Researcher: The target is the S1 motif domain of small ribosomal subunit protein bS1 from Streptococcus pneumoniae. Its site spans several strands and the adjoining loops.

Target sequence: EEVVTVKGTRAVKGGLSVEFEGVRGFIPASMLDTRFVRNAERFVGQEFDTKIKEVNAKENRFILSRR

Starting minibinder: PSDREVIIRIANVYFDMDDTAEIIERAPGGARRPLEQIARDLGRLFRDAEAIGSSRETSQLLDDAKDDYLDLLREWRRQLRAGKAAQ

How do they meet?

Modeller: Every structure and effect on binding here is a computational judgement from a prediction model, not a measurement. Binder helix 1 lies across the strands, around target F26, R10 and R24, while helix 3 meets the loop carrying target K13 and G14. This binder is our initial working design, against which mutants are compared.

Researcher: What happens with the binder replacements I8→L, D18→G and A21→L?

Modeller: I8 rests on target F62, D18 pairs with target R10 and hydrogen-bonds to S17, and A21 grazes R10. The mutant scores below the working design. L8 reaches target E54 and I63, and L21 meets R10, but G18 holds nothing. Losing the aspartate's bonds may be the cost.

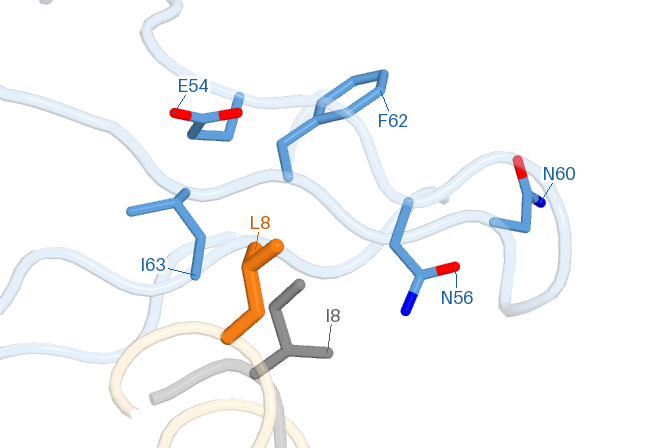
I8→L near target E54, F62 and I63, with the old side chain gray, the new one orange and target residues blue. The close-ups each come from a single predicted structure, whose polar contacts are dashed; the text goes by what most predictions agree on, which may be fewer bonds.

Researcher: And Y14→T with D19→E?

Modeller: Y14 lies against target V12, G14 and F26, hydrogen-bonding to the G14 backbone; D19 forms a salt bridge with target R24. The pair is expected to reduce affinity sharply. No reliable pose emerges, though threonine is plausibly too short to stand in for the ring.

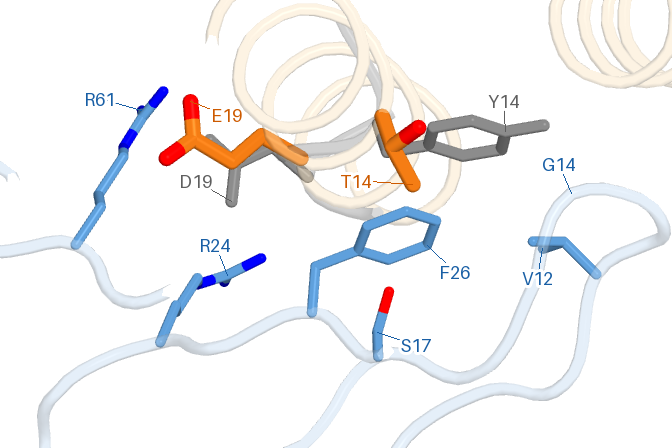
Y14→T and D19→E beside target V12, G14, R24 and F26.

Researcher: Suppose Y14→T comes with N12→L instead?

Modeller: N12 only brushes target N60, while Y14 has its loop and F26 contacts. This mutant also scores far below the working design, with its placement uncertain. Suspicion falls on the shared loss of tyrosine.

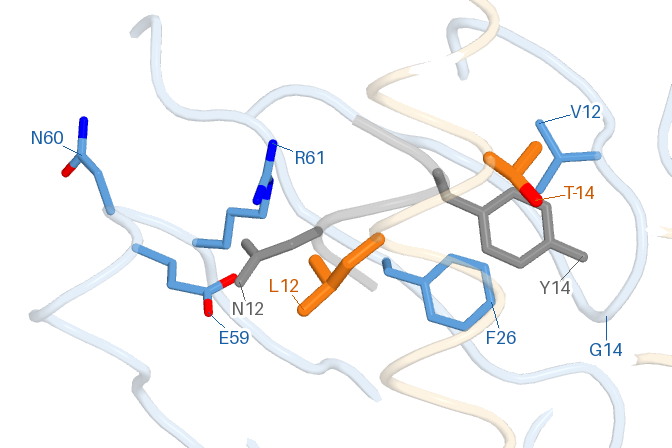
Y14→T and N12→L near target V12, F26 and N60.

Researcher: What about N12→Y and F15→L?

Modeller: Beside N12's faint contact, F15 covers target R24, G25 and F26 and makes a backbone hydrogen bond to R24. A large reduction in affinity is expected. The binder cannot be placed confidently; perhaps leucine covers too little of this strand.

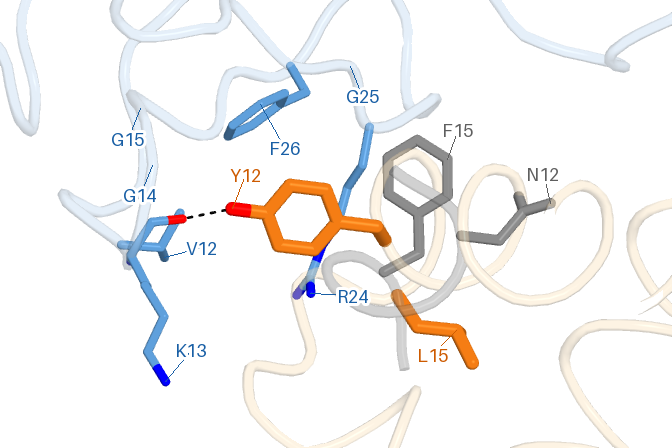
F15→L and N12→Y with target R24, G25 and F26.

Researcher: How does I7→F with A21→L fare?

Modeller: I7 has no stable partner, and A21 hardly reaches target R10. The mutant scores above the working design and takes its place. F7 settles on target P28 and M31, L21 leans on R10, and binder D16 and D19 gain salt bridges to target R61. Extra buried nonpolar surface probably helps, though neither replacement is tested alone.

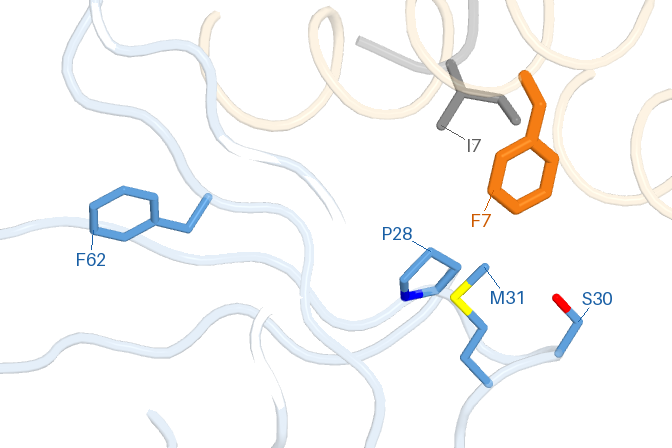
I7→F near target P28 and M31.

Researcher: From there, I8→L, Y14→D and D64→F?

Modeller: I8 now touches target E54 and I63, Y14 spans the loop and target F26, and D64 lies on target K13 and G14. These are expected to reduce affinity greatly, and the pose is unresolved. A carboxylate probably suits the tyrosine's largely nonpolar surroundings poorly.

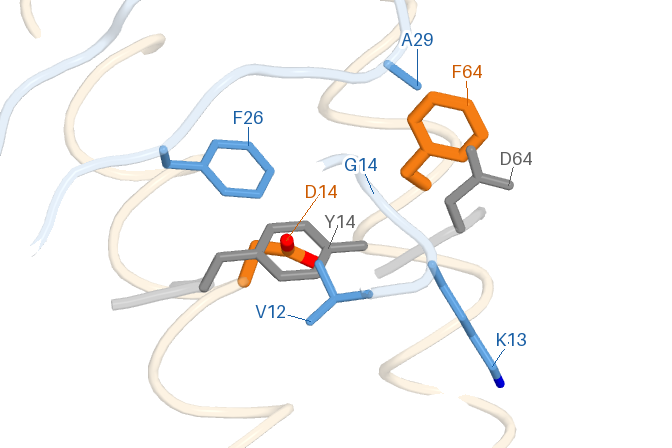
D64→F and Y14→D beside target K13, G14 and F26.

Researcher: What do N12→D and A39→G do?

Modeller: N12 skims target R61; A39, in helix 2, has no lasting target contact. The mutant scores about level with the working design, which stays. D12 forms a salt bridge with R61, but that arginine already has acidic partners, so another may add little.

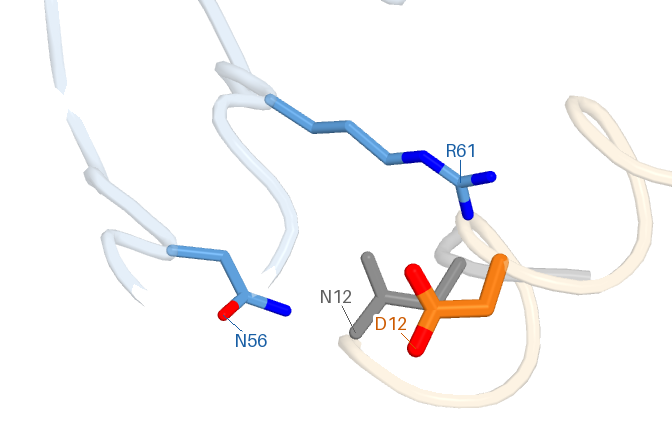
N12→D near target N56 and R61.

Researcher: And A11→I with Y14→N?

Modeller: A11 sits against target I63, and Y14 against target V12, G14 and F26. This scores far below the working design and yields no dependable pose. Losing the ring is a likely cause, although isoleucine might also crowd the interface.

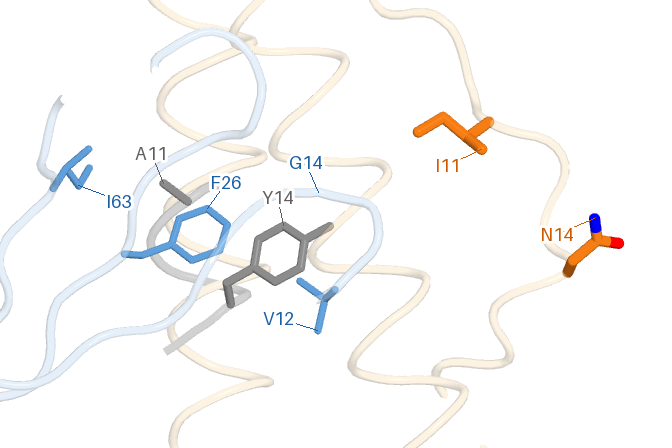
Y14→N and A11→I laid onto the earlier design's pose, near target V12, F26 and I63.

Researcher: How about F15→N and L21→E?

Modeller: F15 covers target R24 through F26 plus R61, and L21 touches target R10. The replacements are expected to reduce affinity severely. With no trustworthy pose, I can only infer that polar side chains fail to supply the lost nonpolar packing.

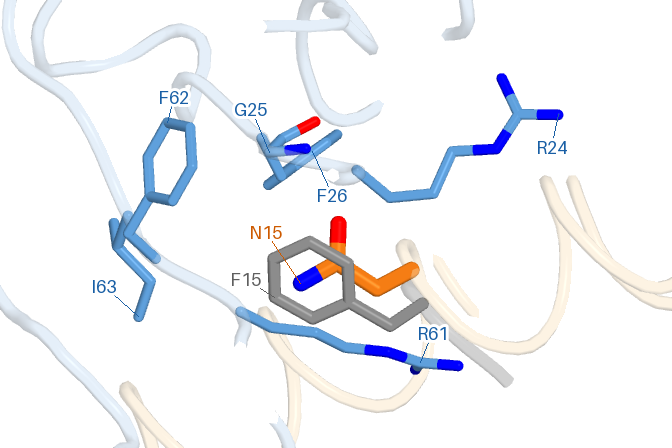
F15→N among target R24, G25, F26 and R61.

Researcher: What of I8→L with D64→W?

Modeller: I8 contacts target E54 and I63; D64 contacts target K13 and G14. This mutant is expected to enhance affinity and becomes the working design. L8 keeps E54, while W64 keeps both loop contacts and adds target A29. Binder N12 gains a hydrogen bond to target R61, and binder D71 takes over D67's salt bridge to K13. The broad indole may cover the loops better, but its share is not isolated.

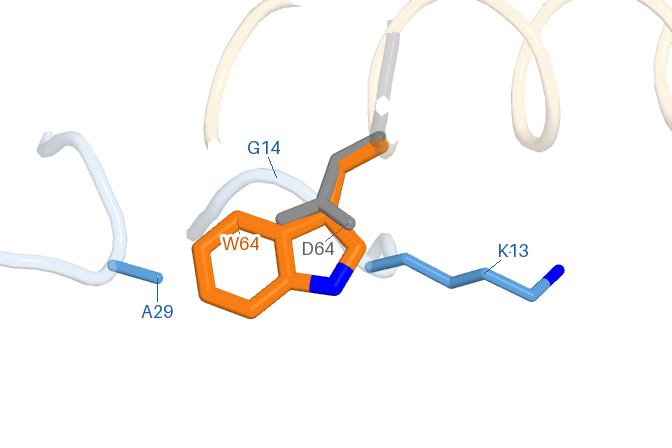
D64→W beside target K13, G14 and A29.

Researcher: Then E22→D and L61→S?

Modeller: E22 pairs with target R24, and L61 touches target G14. Predicted affinity is essentially unchanged, so neither is kept. D22 preserves the salt bridge and S61 lets go of the target, suggesting that the leucine's contact matters little.

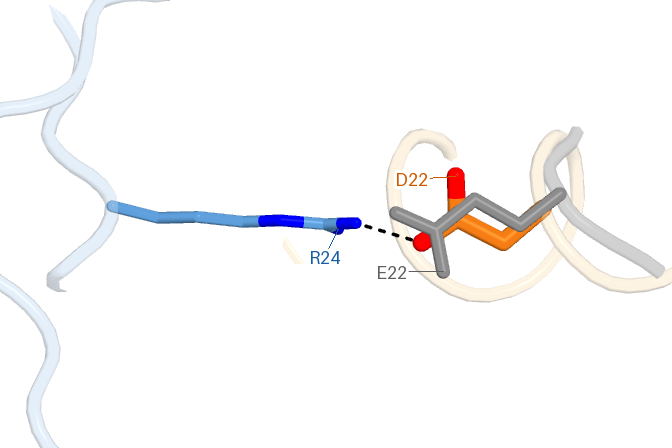
E22→D next to target R24.

Researcher: What follows from Y14→N, D18→E and W64→V?

Modeller: Y14 and W64 both meet the loop at target G14, and D18 engages target R10 and S17. The mutant scores below the working design. N14 retains only target F26, E18 switches to target R24, and V64 misses target A29. Thinner loop coverage and the shifted salt bridge could each contribute.

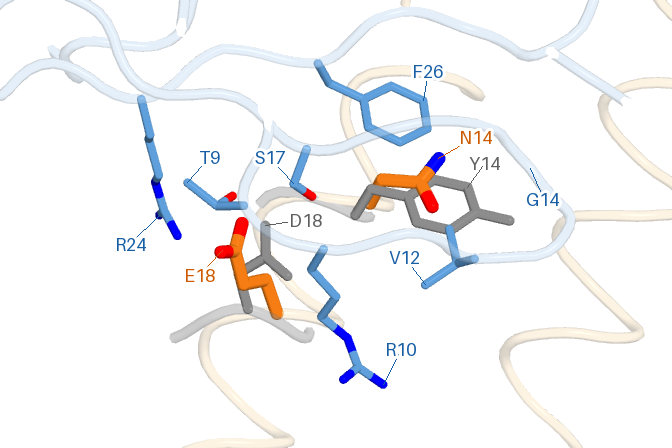
Y14→N and D18→E near target R10, S17, R24 and F26.

Researcher: And E22→D, D67→P and D71→E together?

Modeller: E22 pairs with target R24, D67 touches target K13, and D71 bridges to that lysine. Scoring above the working design, this mutant succeeds it. D22 keeps its bridge, P67 still touches K13, and E71 disengages. Binder F15 adds target F62, and binder D18 adds R24. The contacts do not clearly explain the gain, especially as proline usually strains a helix.

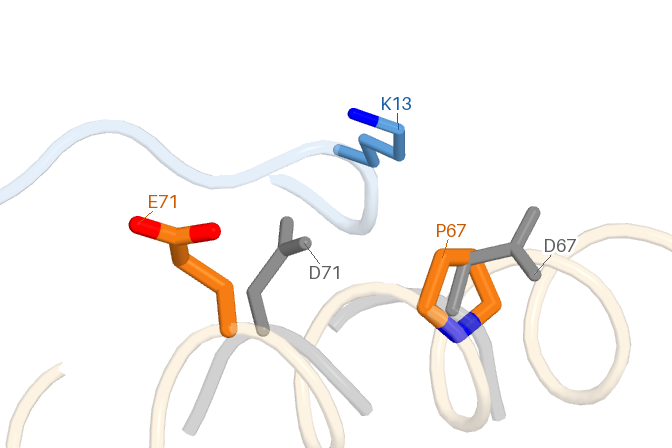
D67→P and D71→E beside target K13.

Researcher: How does N12→D with E57→D compare?

Modeller: N12 has a backbone hydrogen bond to target R61, and E57 rests on target S30 and hydrogen-bonds to it. The pair is expected to reduce affinity steeply, leaving the pose uncertain. N12→D was tolerated earlier, which points to the shorter side chain at 57, although the surrounding design differs.

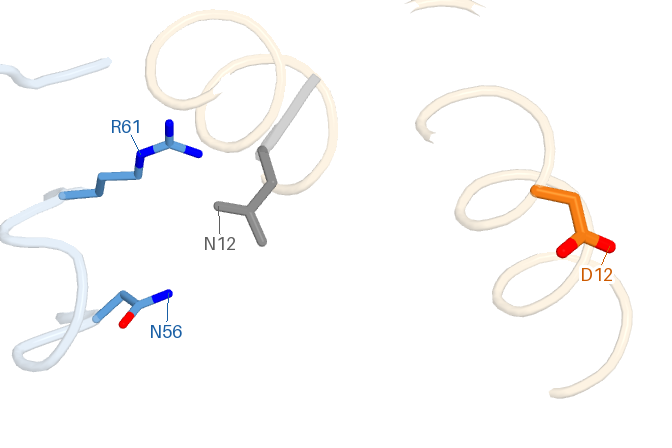
N12→D laid onto the earlier design's pose, near target N56 and R61.

Researcher: What about F15→W and L21→Y?

Modeller: F15 nestles among target R24, G25, F26, R61 and F62, while L21 lies on target R10. The mutant scores far below the working design. W15 leaves R24 and G25 and picks up target I63, Y21 stays on R10, and binder N12 loses its bond to R61. Tryptophan may be too bulky to sit as phenylalanine does.

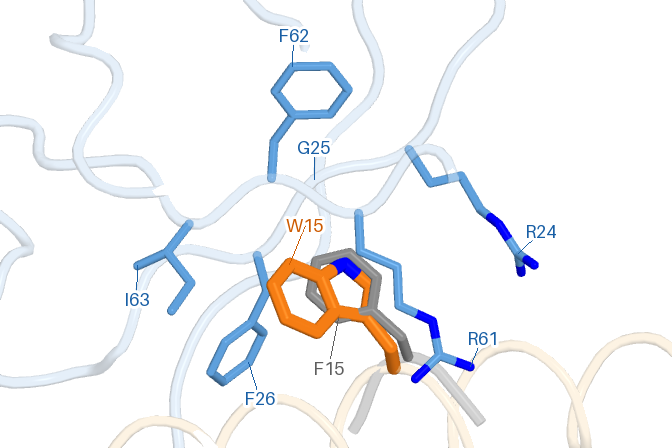
F15→W among target R24, F26, R61, F62 and I63.

Researcher: And Y14→F, D16→Q and D18→Q?

Modeller: Y14 hydrogen-bonds to target G14, while D16 and D18 pair with target R61 and R10, respectively. Expected affinity is greatly reduced, and no pose is convincing. Removing the hydroxyl and both charges probably undermines those bonds, but their effects cannot be separated.

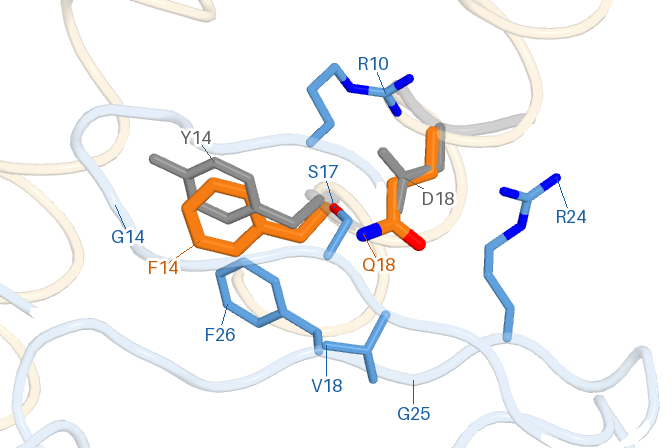
D18→Q and Y14→F laid onto the earlier design's pose, near target R10, G14, S17 and F26.

Researcher: What happens with D19→L and L21→E?

Modeller: D19 bridges target R24 and R61, and L21 rests against target R10. This scores far below the working design, without a reliable placement. Leucine cannot pair with arginines, and glutamate may sacrifice packing along R10.

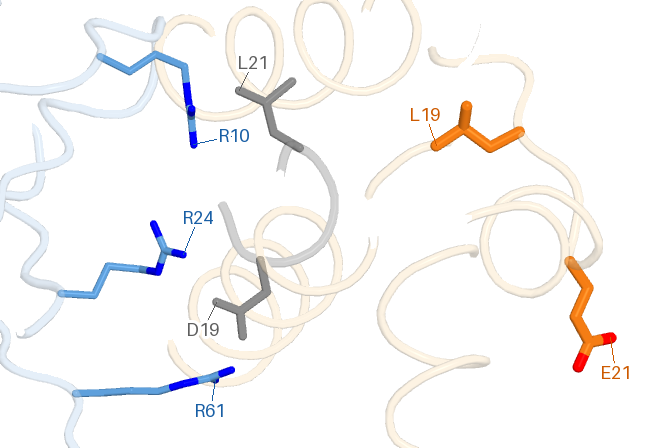
D19→L and L21→E near target R10, R24 and R61.

Researcher: How do A11→V and Y14→E fare?

Modeller: A11 touches target I63, and Y14 holds target V12, G14 and F26. They are expected to reduce affinity markedly. V11 keeps I63, but E14 keeps only F26, and binder D22 and W64 lose their links to target R24 and K13. A loosened hold on the loop seems the likeliest reason.

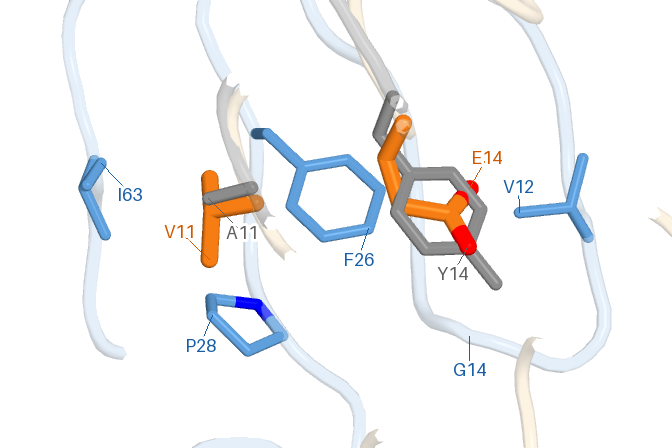
Y14→E and A11→V beside target V12, G14, F26 and I63.

Researcher: Which design comes out best overall?

Modeller: The one carrying I7→F, I8→L, A21→L, E22→D, D64→W, D67→P and D71→E. It scores far above the start, with a confidently predicted interface.

Its sequence: PSDREVFLRIANVYFDMDDTLDIIERAPGGARRPLEQIARDLGRLFRDAEAIGSSRETSQLLDWAKPDYLELLREWRRQLRAGKAAQ

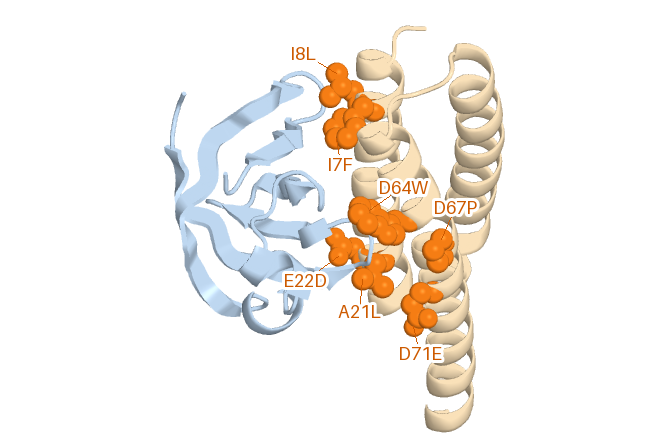
The whole final complex, with the target pale blue, the binder pale orange and side chains that differ from the start as orange spheres.

Researcher: So what does this target want from a binder?

Modeller: The predictions favor binder Y14 and F15 around target F26, with the tyrosine hydrogen-bonded to the loop backbone. They favor aspartates at binder 16, 18, 19 and 22 facing target R10, R24 and R61, and large nonpolar side chains at the edges: F7 on target P28 and M31, L21 along R10, and W64 across target K13, G14 and A29. The best design also keeps binder E57 bonded to target S30 and binder D68 to the loop backbone.

They disfavor replacing Y14, shrinking or enlarging F15, removing the charge at binder 18 or 19, and possibly shortening E57. Because the replacements come in groups, each of these preferences is an inference, best supported at binder positions 14 and 15.